# Editing a helical minibinder against shikimate kinase

The starting design was a three-helix minibinder of 63 residues, modelled against shikimate kinase from Planctomycetia. Every structure and outcome here reflects how a prediction model saw the interface, and none comes from an experiment.

Starting design: MSEEELREFAEFFNEEMSEEQKKRFFEQWAQILALTDDENLEELYALFVRPFKARVLEEIRAQ

Target, possibly one domain of the protein: MTRATLGSVPRLVLMGLRCAGKSTVARLLAERTGLGWEDLDDRTAQLMGVPSAGEGIVRQGLAAFRDAESRSLRQALEGPGGAAIVALGGGTPTAPGAAGLLRSARAAQGPGRAVVVYLHAPAWVLAARMRAGGAAGRPALLNDPGRSAADEVSQLYEQRDGLYRELADAVVEVGDAQQGRILSAVTAAWGIG

This is the structural model for those sequences.
Amino acid sequence: MTRATLGSVPRLVLMGLRCAGKSTVARLLAERTGLGWEDLDDRTAQLMGVPSAGEGIVRQGLAAFRDAESRSLRQALEGPGGAAIVALGGGTPTAPGAAGLLRSARAAQGPGRAVVVYLHAPAWVLAARMRAGGAAGRPALLNDPGRSAADEVSQLYEQRDGLYRELADAVVEVGDAQQGRILSAVTAAWGIG
Amino acid sequence: MSEEELREFAEFFNEEMSEEQKKRFFEQWAQILALTDDENLEELYALFVRPFKARVLEEIRAQ
Repeated sequence: MTRATLGSVPRLVLMGLRCAGKSTVARLLAERTGLGWEDLDDRTAQLMGVPSAGEGIVRQGLAAFRDAESRSLRQALEGPGGAAIVALGGGTPTAPGAAGLLRSARAAQGPGRAVVVYLHAPAWVLAARMRAGGAAGRPALLNDPGRSAADEVSQLYEQRDGLYRELADAVVEVGDAQQGRILSAVTAAWGIG
Repeated sequence: MSEEELREFAEFFNEEMSEEQKKRFFEQWAQILALTDDENLEELYALFVRPFKARVLEEIRAQ
């Protein structure tokens, strides 16, 4: 185990689409480093007073969710008590003002500085992972609605790829790479030990 | 959702919903999946489907 210096460690921000492994990578790196981590969707749900981010959209609507998501990101990057490792929600960088917050955190010197890593896989890989995980519960009963949702999700993912690459300090491919190689690449980009 | 409720919604989806309503169903569900990382998708699906069905019924009655 490499000994950490006494100087500040930049915040690690993981972005990527559903099924890219953001929370798993965050948790495993937190375990290895002893640093704290959070899933931003949990903070967003807490701000909205709902049990989960998805329920926030269903119960309070898209606009309320996007506003809460932007506030959550600001709290995580600029507020007291933000975690050292933050896994963003799948769409967080597209929330109002979110790209600007990420750019500011990347450009910061000293406290508040963040390293942003994009966990990337091709959209069809992520869609396949989503189908394997039972998205939508019982899709066979609806004449294959899981496939149709996966196609729409893939289009949304492709629309976001350019923005996420622009916002990232590093892009780490997670499609078919082994977990150990993914963690090593993220650690290297983060610049710690 | 119970197996009976899922079956009832599948019949409603296939037999009563227009092509536009079906497309809207998939688009809205896909947006939820693309914006969040919720893990308990079966509970979320029920929370999405029930009010969606109610809204479609209102649209049918308004014709």

The binder's first helix lay against the target loop around Leu142, and its second ran past target Glu152 and Val153. Binder residues 35 to 38, where that helix turned into a loop, sat among target Arg18, Lys22, Asp41, Arg66 and Gly90. The third helix rested on target Gly54 and Glu55. This design was the first reference, meaning the best so far, on which each edit was made and against which it was judged.

## Design 1: L44F

Binder Leu44, in the third helix, packed against target Gly54 and Glu55. Phenylalanine here made a far poorer predicted binder. The ring touched target Gly54 and Val58, and binder Asp38 lost its hydrogen bond to target Ser52, suggesting that the extra bulk disturbed the nearby loop.

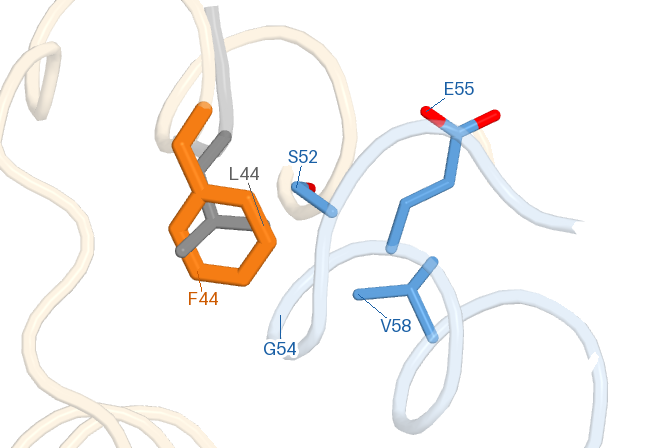
L44F beside target Ser52, Gly54, Glu55 and Val58, with the old side chain gray, the new one orange and target residues blue. The close-ups each come from a single predicted structure, whose polar contacts are dashed; the text counts only contacts that most of the models share.

## Design 2: F25I

In the second helix, binder Phe25 leaned on target Leu142. Isoleucine was predicted to impair binding severely. It found no lasting partner, and binder Phe26 and Ala30 lost contacts too. A shorter side chain, branched near the backbone, may have altered how the helix sat.

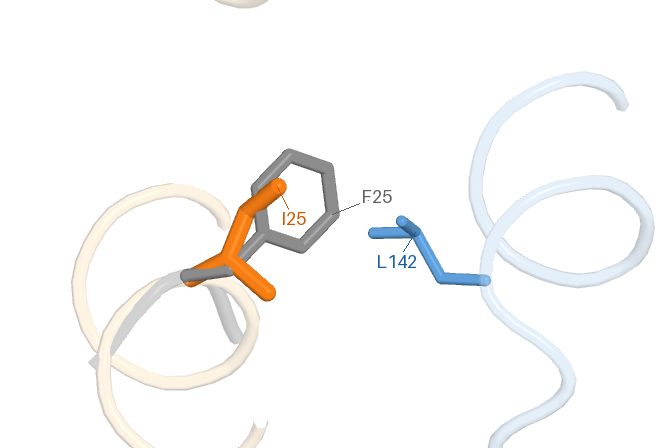
F25I near target Leu142, with the old binder laid onto the new pose.

## Design 3: T36H

Thr36, in the binder's loop, hydrogen-bonded to target Arg18 through both backbone and side chain, and nestled against target Ala53 and Phe65. The histidine variant was a much poorer predicted binder. It could not be placed with confidence, so its contacts are unknown, though the ring may have been too large for the site.

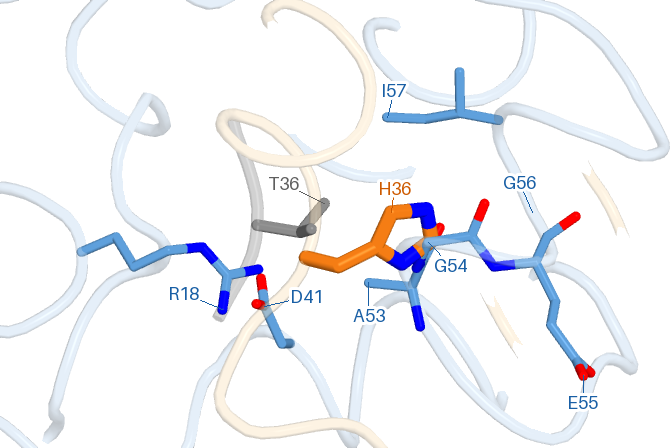
T36H laid onto the earlier design's pose, with target Arg18, Asp41, Ala53 and Ile57.

## Design 4: T36L

Leucine next replaced the same threonine, whose hydroxyl bonded to target Arg18. The edit was predicted to diminish binding greatly. Leu36 kept the backbone bond and touched target Ala53, Ile57 and Phe65, but the hydroxyl was gone, and binder Leu33 lost its backbone bond to Arg18. Both substitutions suggest a need for a small hydrogen-bonding side chain.

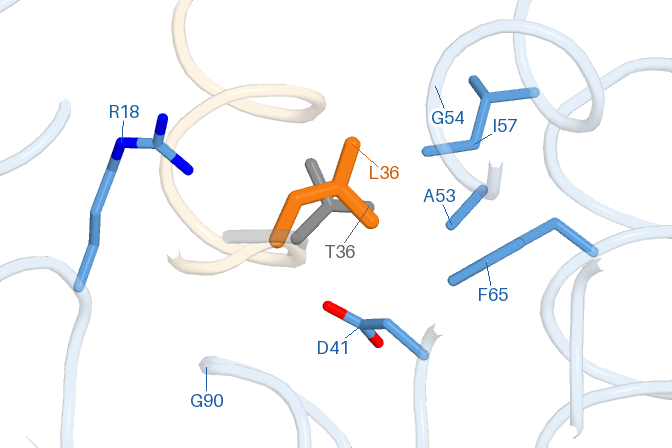
T36L among target Arg18, Ala53, Ile57 and Phe65.

## Design 5: L35D

Binder Leu35 ended the second helix, lying against target Ile57 and Arg66 and bonding backbone to backbone with target Gly90 and Gly91. Aspartate gave a better predicted binder, which became the reference. Asp35 kept the Gly90 bond and formed salt bridges with target Arg66 and Arg160. A carboxylate probably suited these positive neighbours better than a hydrocarbon had.

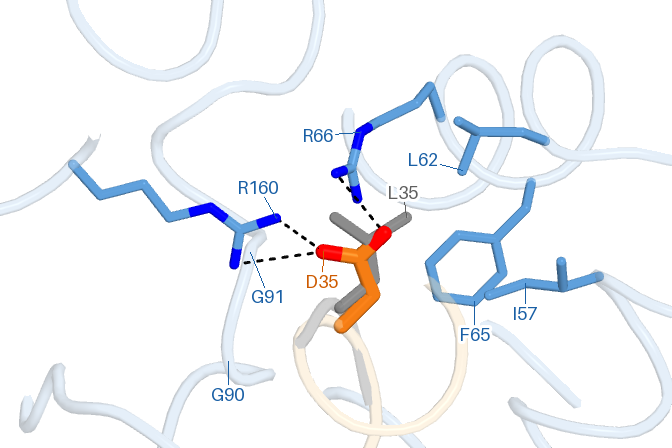
L35D with target Ile57, Arg66, Gly90, Gly91 and Arg160.

## Design 6: F25M

Methionine took the place of binder Phe25, which lay on target Leu142. Predicted binding hardly moved, and the edit was not kept. Met25 still reached Leu142, so a long, flexible hydrophobic chain could apparently stand in for the ring where isoleucine could not.

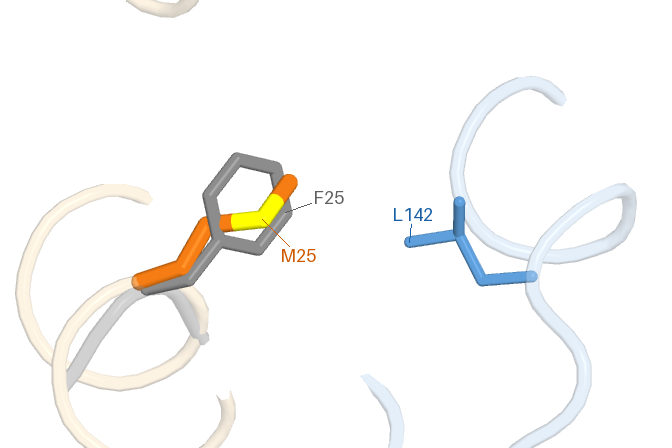
F25M beside target Leu142.

## Design 7: D37N

Binder Asp37 made a salt bridge with target Lys22 and a backbone hydrogen bond to target Asp41, whose negative charge lay close to its own. Asparagine was predicted to improve binding and was carried forward with L35D. Asn37 retained the backbone bond and hydrogen-bonded to target Lys22, Asp39 and the backbone of Leu88. The neutral amide likely relieved repulsion while adding a donor that the carboxylate lacked.

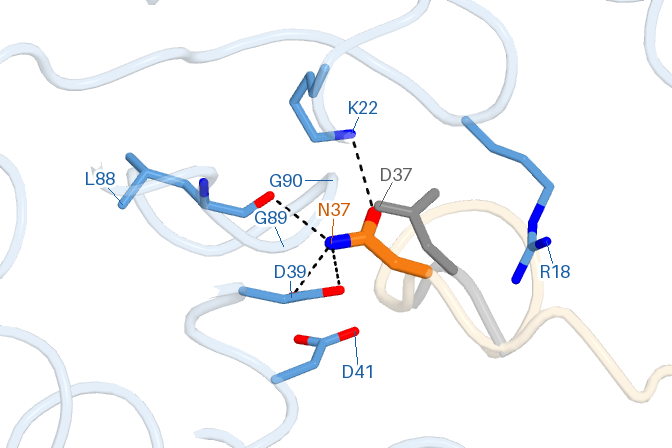
D37N among target Lys22, Asp39, Asp41 and Leu88.

## Design 8: L41E

Binder Leu41, early in the third helix, only grazed target Arg18 in the reference. With glutamate there, the design was a poorer predicted binder. Glu41 did form a salt bridge with Arg18, but binder Thr36 lost its packing against target Gly54 and Phe65. The new pairing may have come at the expense of the loop's fit.

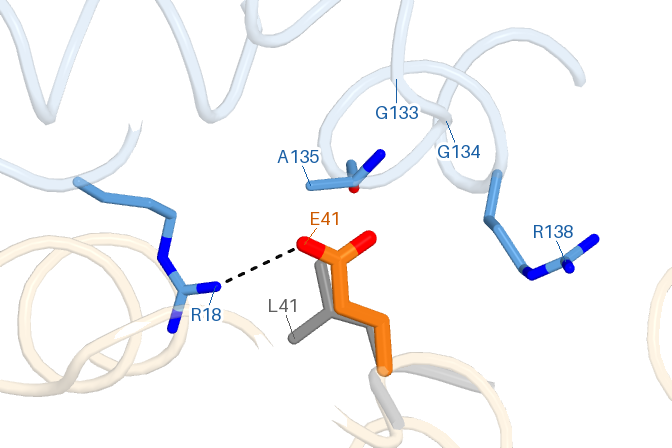
L41E near target Arg18, Ala135 and Arg138.

## Design 9: L44F

Binder Leu44, still on target Gly54 and Glu55, was changed to phenylalanine, now alongside Asp35 and Asn37. This was predicted to impair binding sharply. The ring touched target Ser52, Gly54 and Glu55, while binder Thr36 lost contact with target Gly54 and Phe65. In both backgrounds, the larger residue seemed to unsettle the binder's loop.

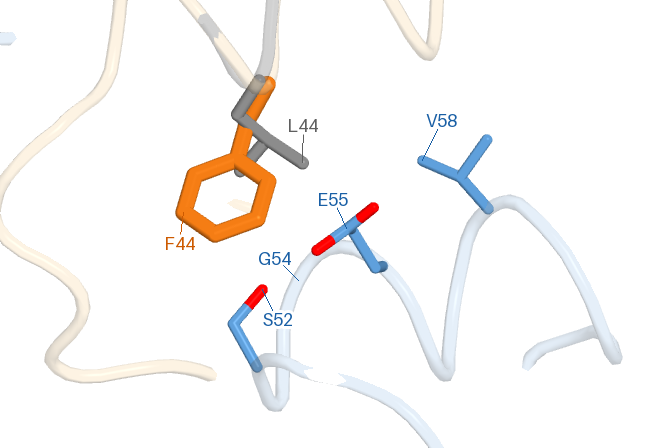
L44F with target Ser52, Gly54, Glu55 and Val58.

## Design 10: L47Q

A turn further along, binder Leu47 rested on target Glu55. Glutamine left predicted binding about the same, and the reference stood. Gln47 also lay against Glu55, suggesting that this contact did not require a hydrophobic residue.

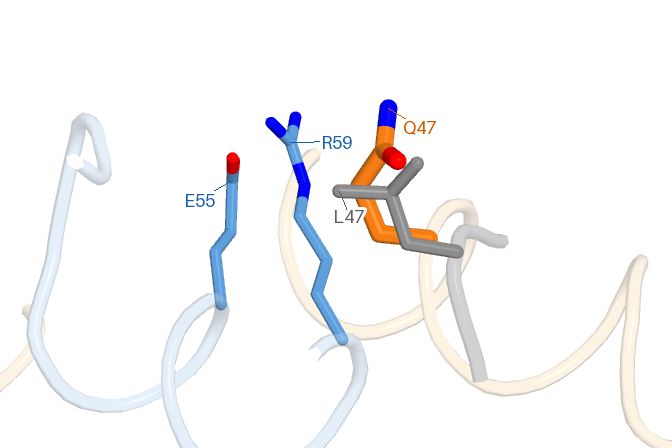
L47Q beside target Glu55 and Arg59.

## Design 11: L47Y

Tyrosine then replaced binder Leu47 at its contact with target Glu55. The result was neither a better nor a poorer predicted binder, so leucine stayed. Tyr47 kept the contact, and the position appeared to tolerate bulk as well as polarity.

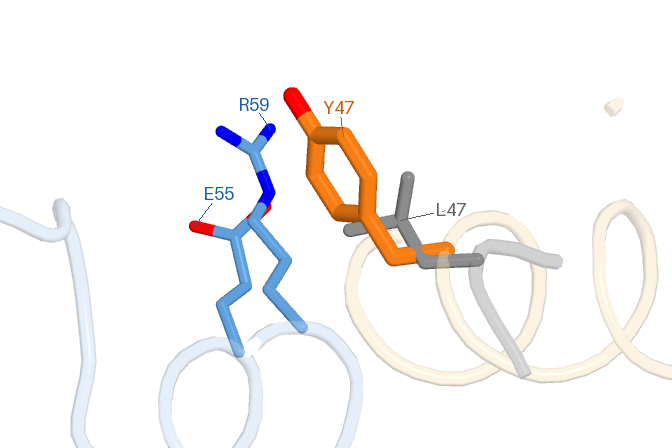
L47Y beside target Glu55 and Arg59.

## Design 12: D38F

Asp38, in the binder's loop, hydrogen-bonded to target Ser52 and the backbone of Gly54, and through its own backbone to target Arg18. It also sat near the like charge of target Asp41. Phenylalanine made a far poorer predicted binder. Phe38 merely brushed Arg18 and made none of those bonds, a loss that presumably outweighed any relief from repulsion.

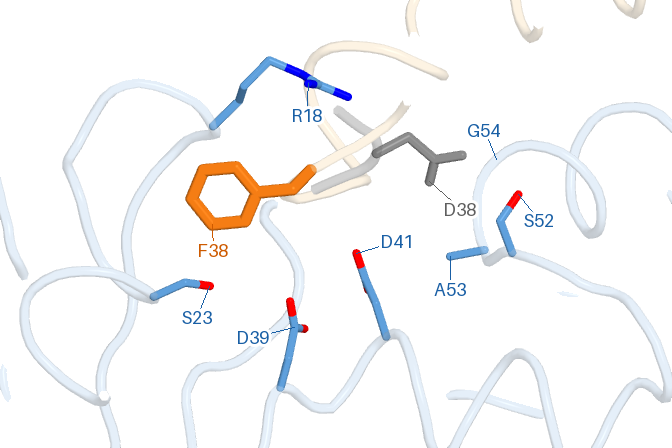
D38F among target Arg18, Asp41, Ser52 and Gly54.

## Design 13: P51V

Binder Pro51 lay within the third helix and had no consistent contact with the target. Valine was predicted to boost binding, and this design became the reference. Val51 packed against target Val58, and binder Leu47 now reached target Val58 and Arg59. Added hydrophobic contact could explain the gain, as could a more regular helix, since proline lacks the backbone NH used in helical hydrogen bonds.

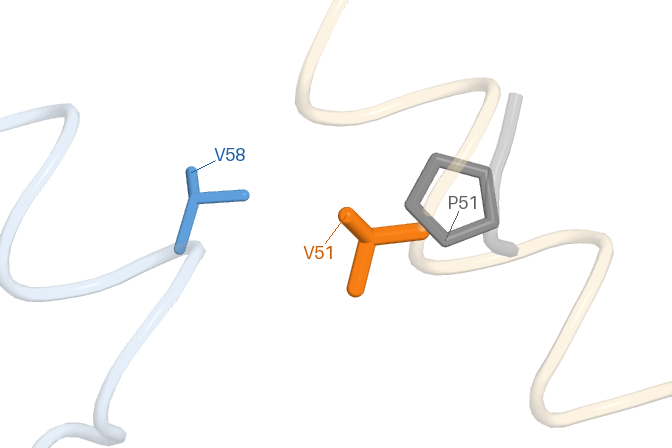
P51V beside target Val58.

## Design 14: F13V

In the first helix, binder Phe13 touched target Leu142. Valine made little difference to predicted binding and was not retained. Val13 had no persistent target contact, so the ring's contribution was probably small.

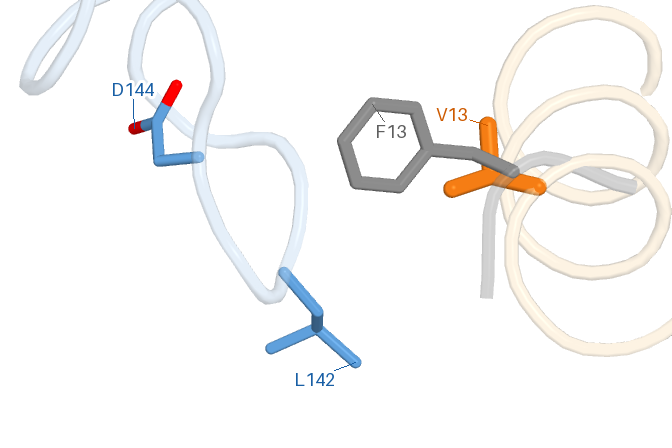
F13V near target Leu142 and Asp144.

## Design 15: E27D

Binder Glu27, in the second helix, sat near the similarly charged target Glu152. Shortening it to aspartate gave an equivalent predicted binder, and the reference was unchanged. The like charges remained close, which may be why little changed. Binder Phe25 lost its contact with target Leu142, so that contact alone seems unlikely to explain the F25I result.

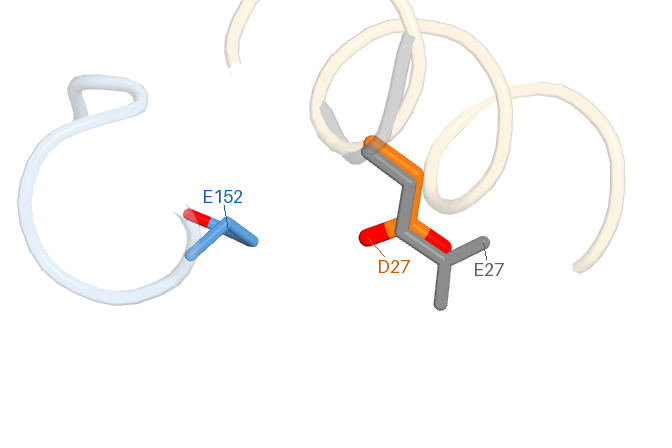
E27D beside target Glu152.

## Design 16: E19A

Binder Glu19, early in the second helix, had no regular partner on the target. Predicted binding was essentially unaltered by alanine, and the edit was dropped. Ala19 made no stable contact either, as expected for a position outside the interface.

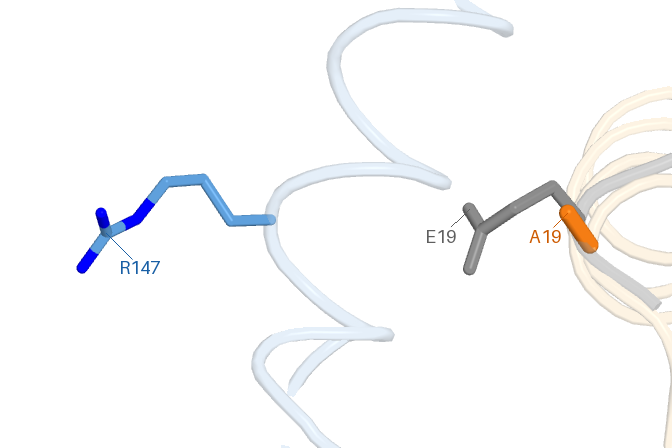
E19A with target Arg147.

## The design with L35D, D37N and P51V

Design 13 was the best overall. It was a far better predicted binder than the start, and its interface was modelled with confidence.

Final design: MSEEELREFAEFFNEEMSEEQKKRFFEQWAQILADTNDENLEELYALFVRVFKARVLEEIRAQ

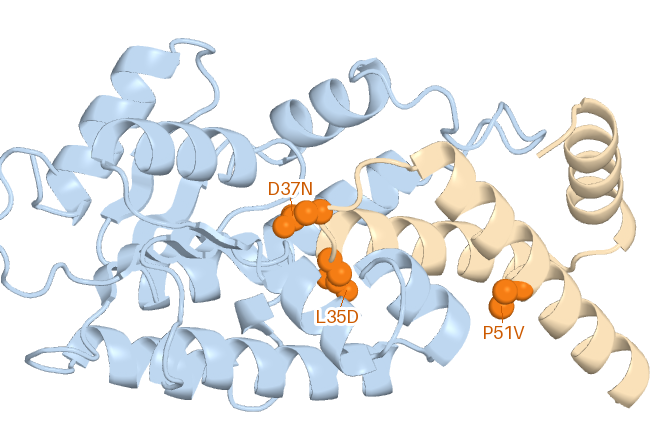
The final complex, with the target pale blue, the binder pale orange and the side chains changed by L35D, D37N and P51V as orange spheres.

## What this target wants from a binder

The predictions favored closely matched polar chemistry at binder positions 35 to 38. Aspartate at 35 paired with target Arg66 and Arg160, threonine at 36 bonded to target Arg18, a neutral amide at 37 suited the mixed charges of target Lys22, Asp39 and Asp41, and aspartate at 38 bonded to target Ser52 and Gly54.

On either side, they favored hydrophobic residues of suitable shape: phenylalanine or methionine at binder position 25, leucine at 44, and valine over proline at 51, facing target Val58. Binder positions 13, 19, 27 and 47 tolerated the substitutions tried. The predictions argued against bulky replacements at 36 and 38, phenylalanine at 44, isoleucine at 25, and glutamate at 41, despite its added salt bridge.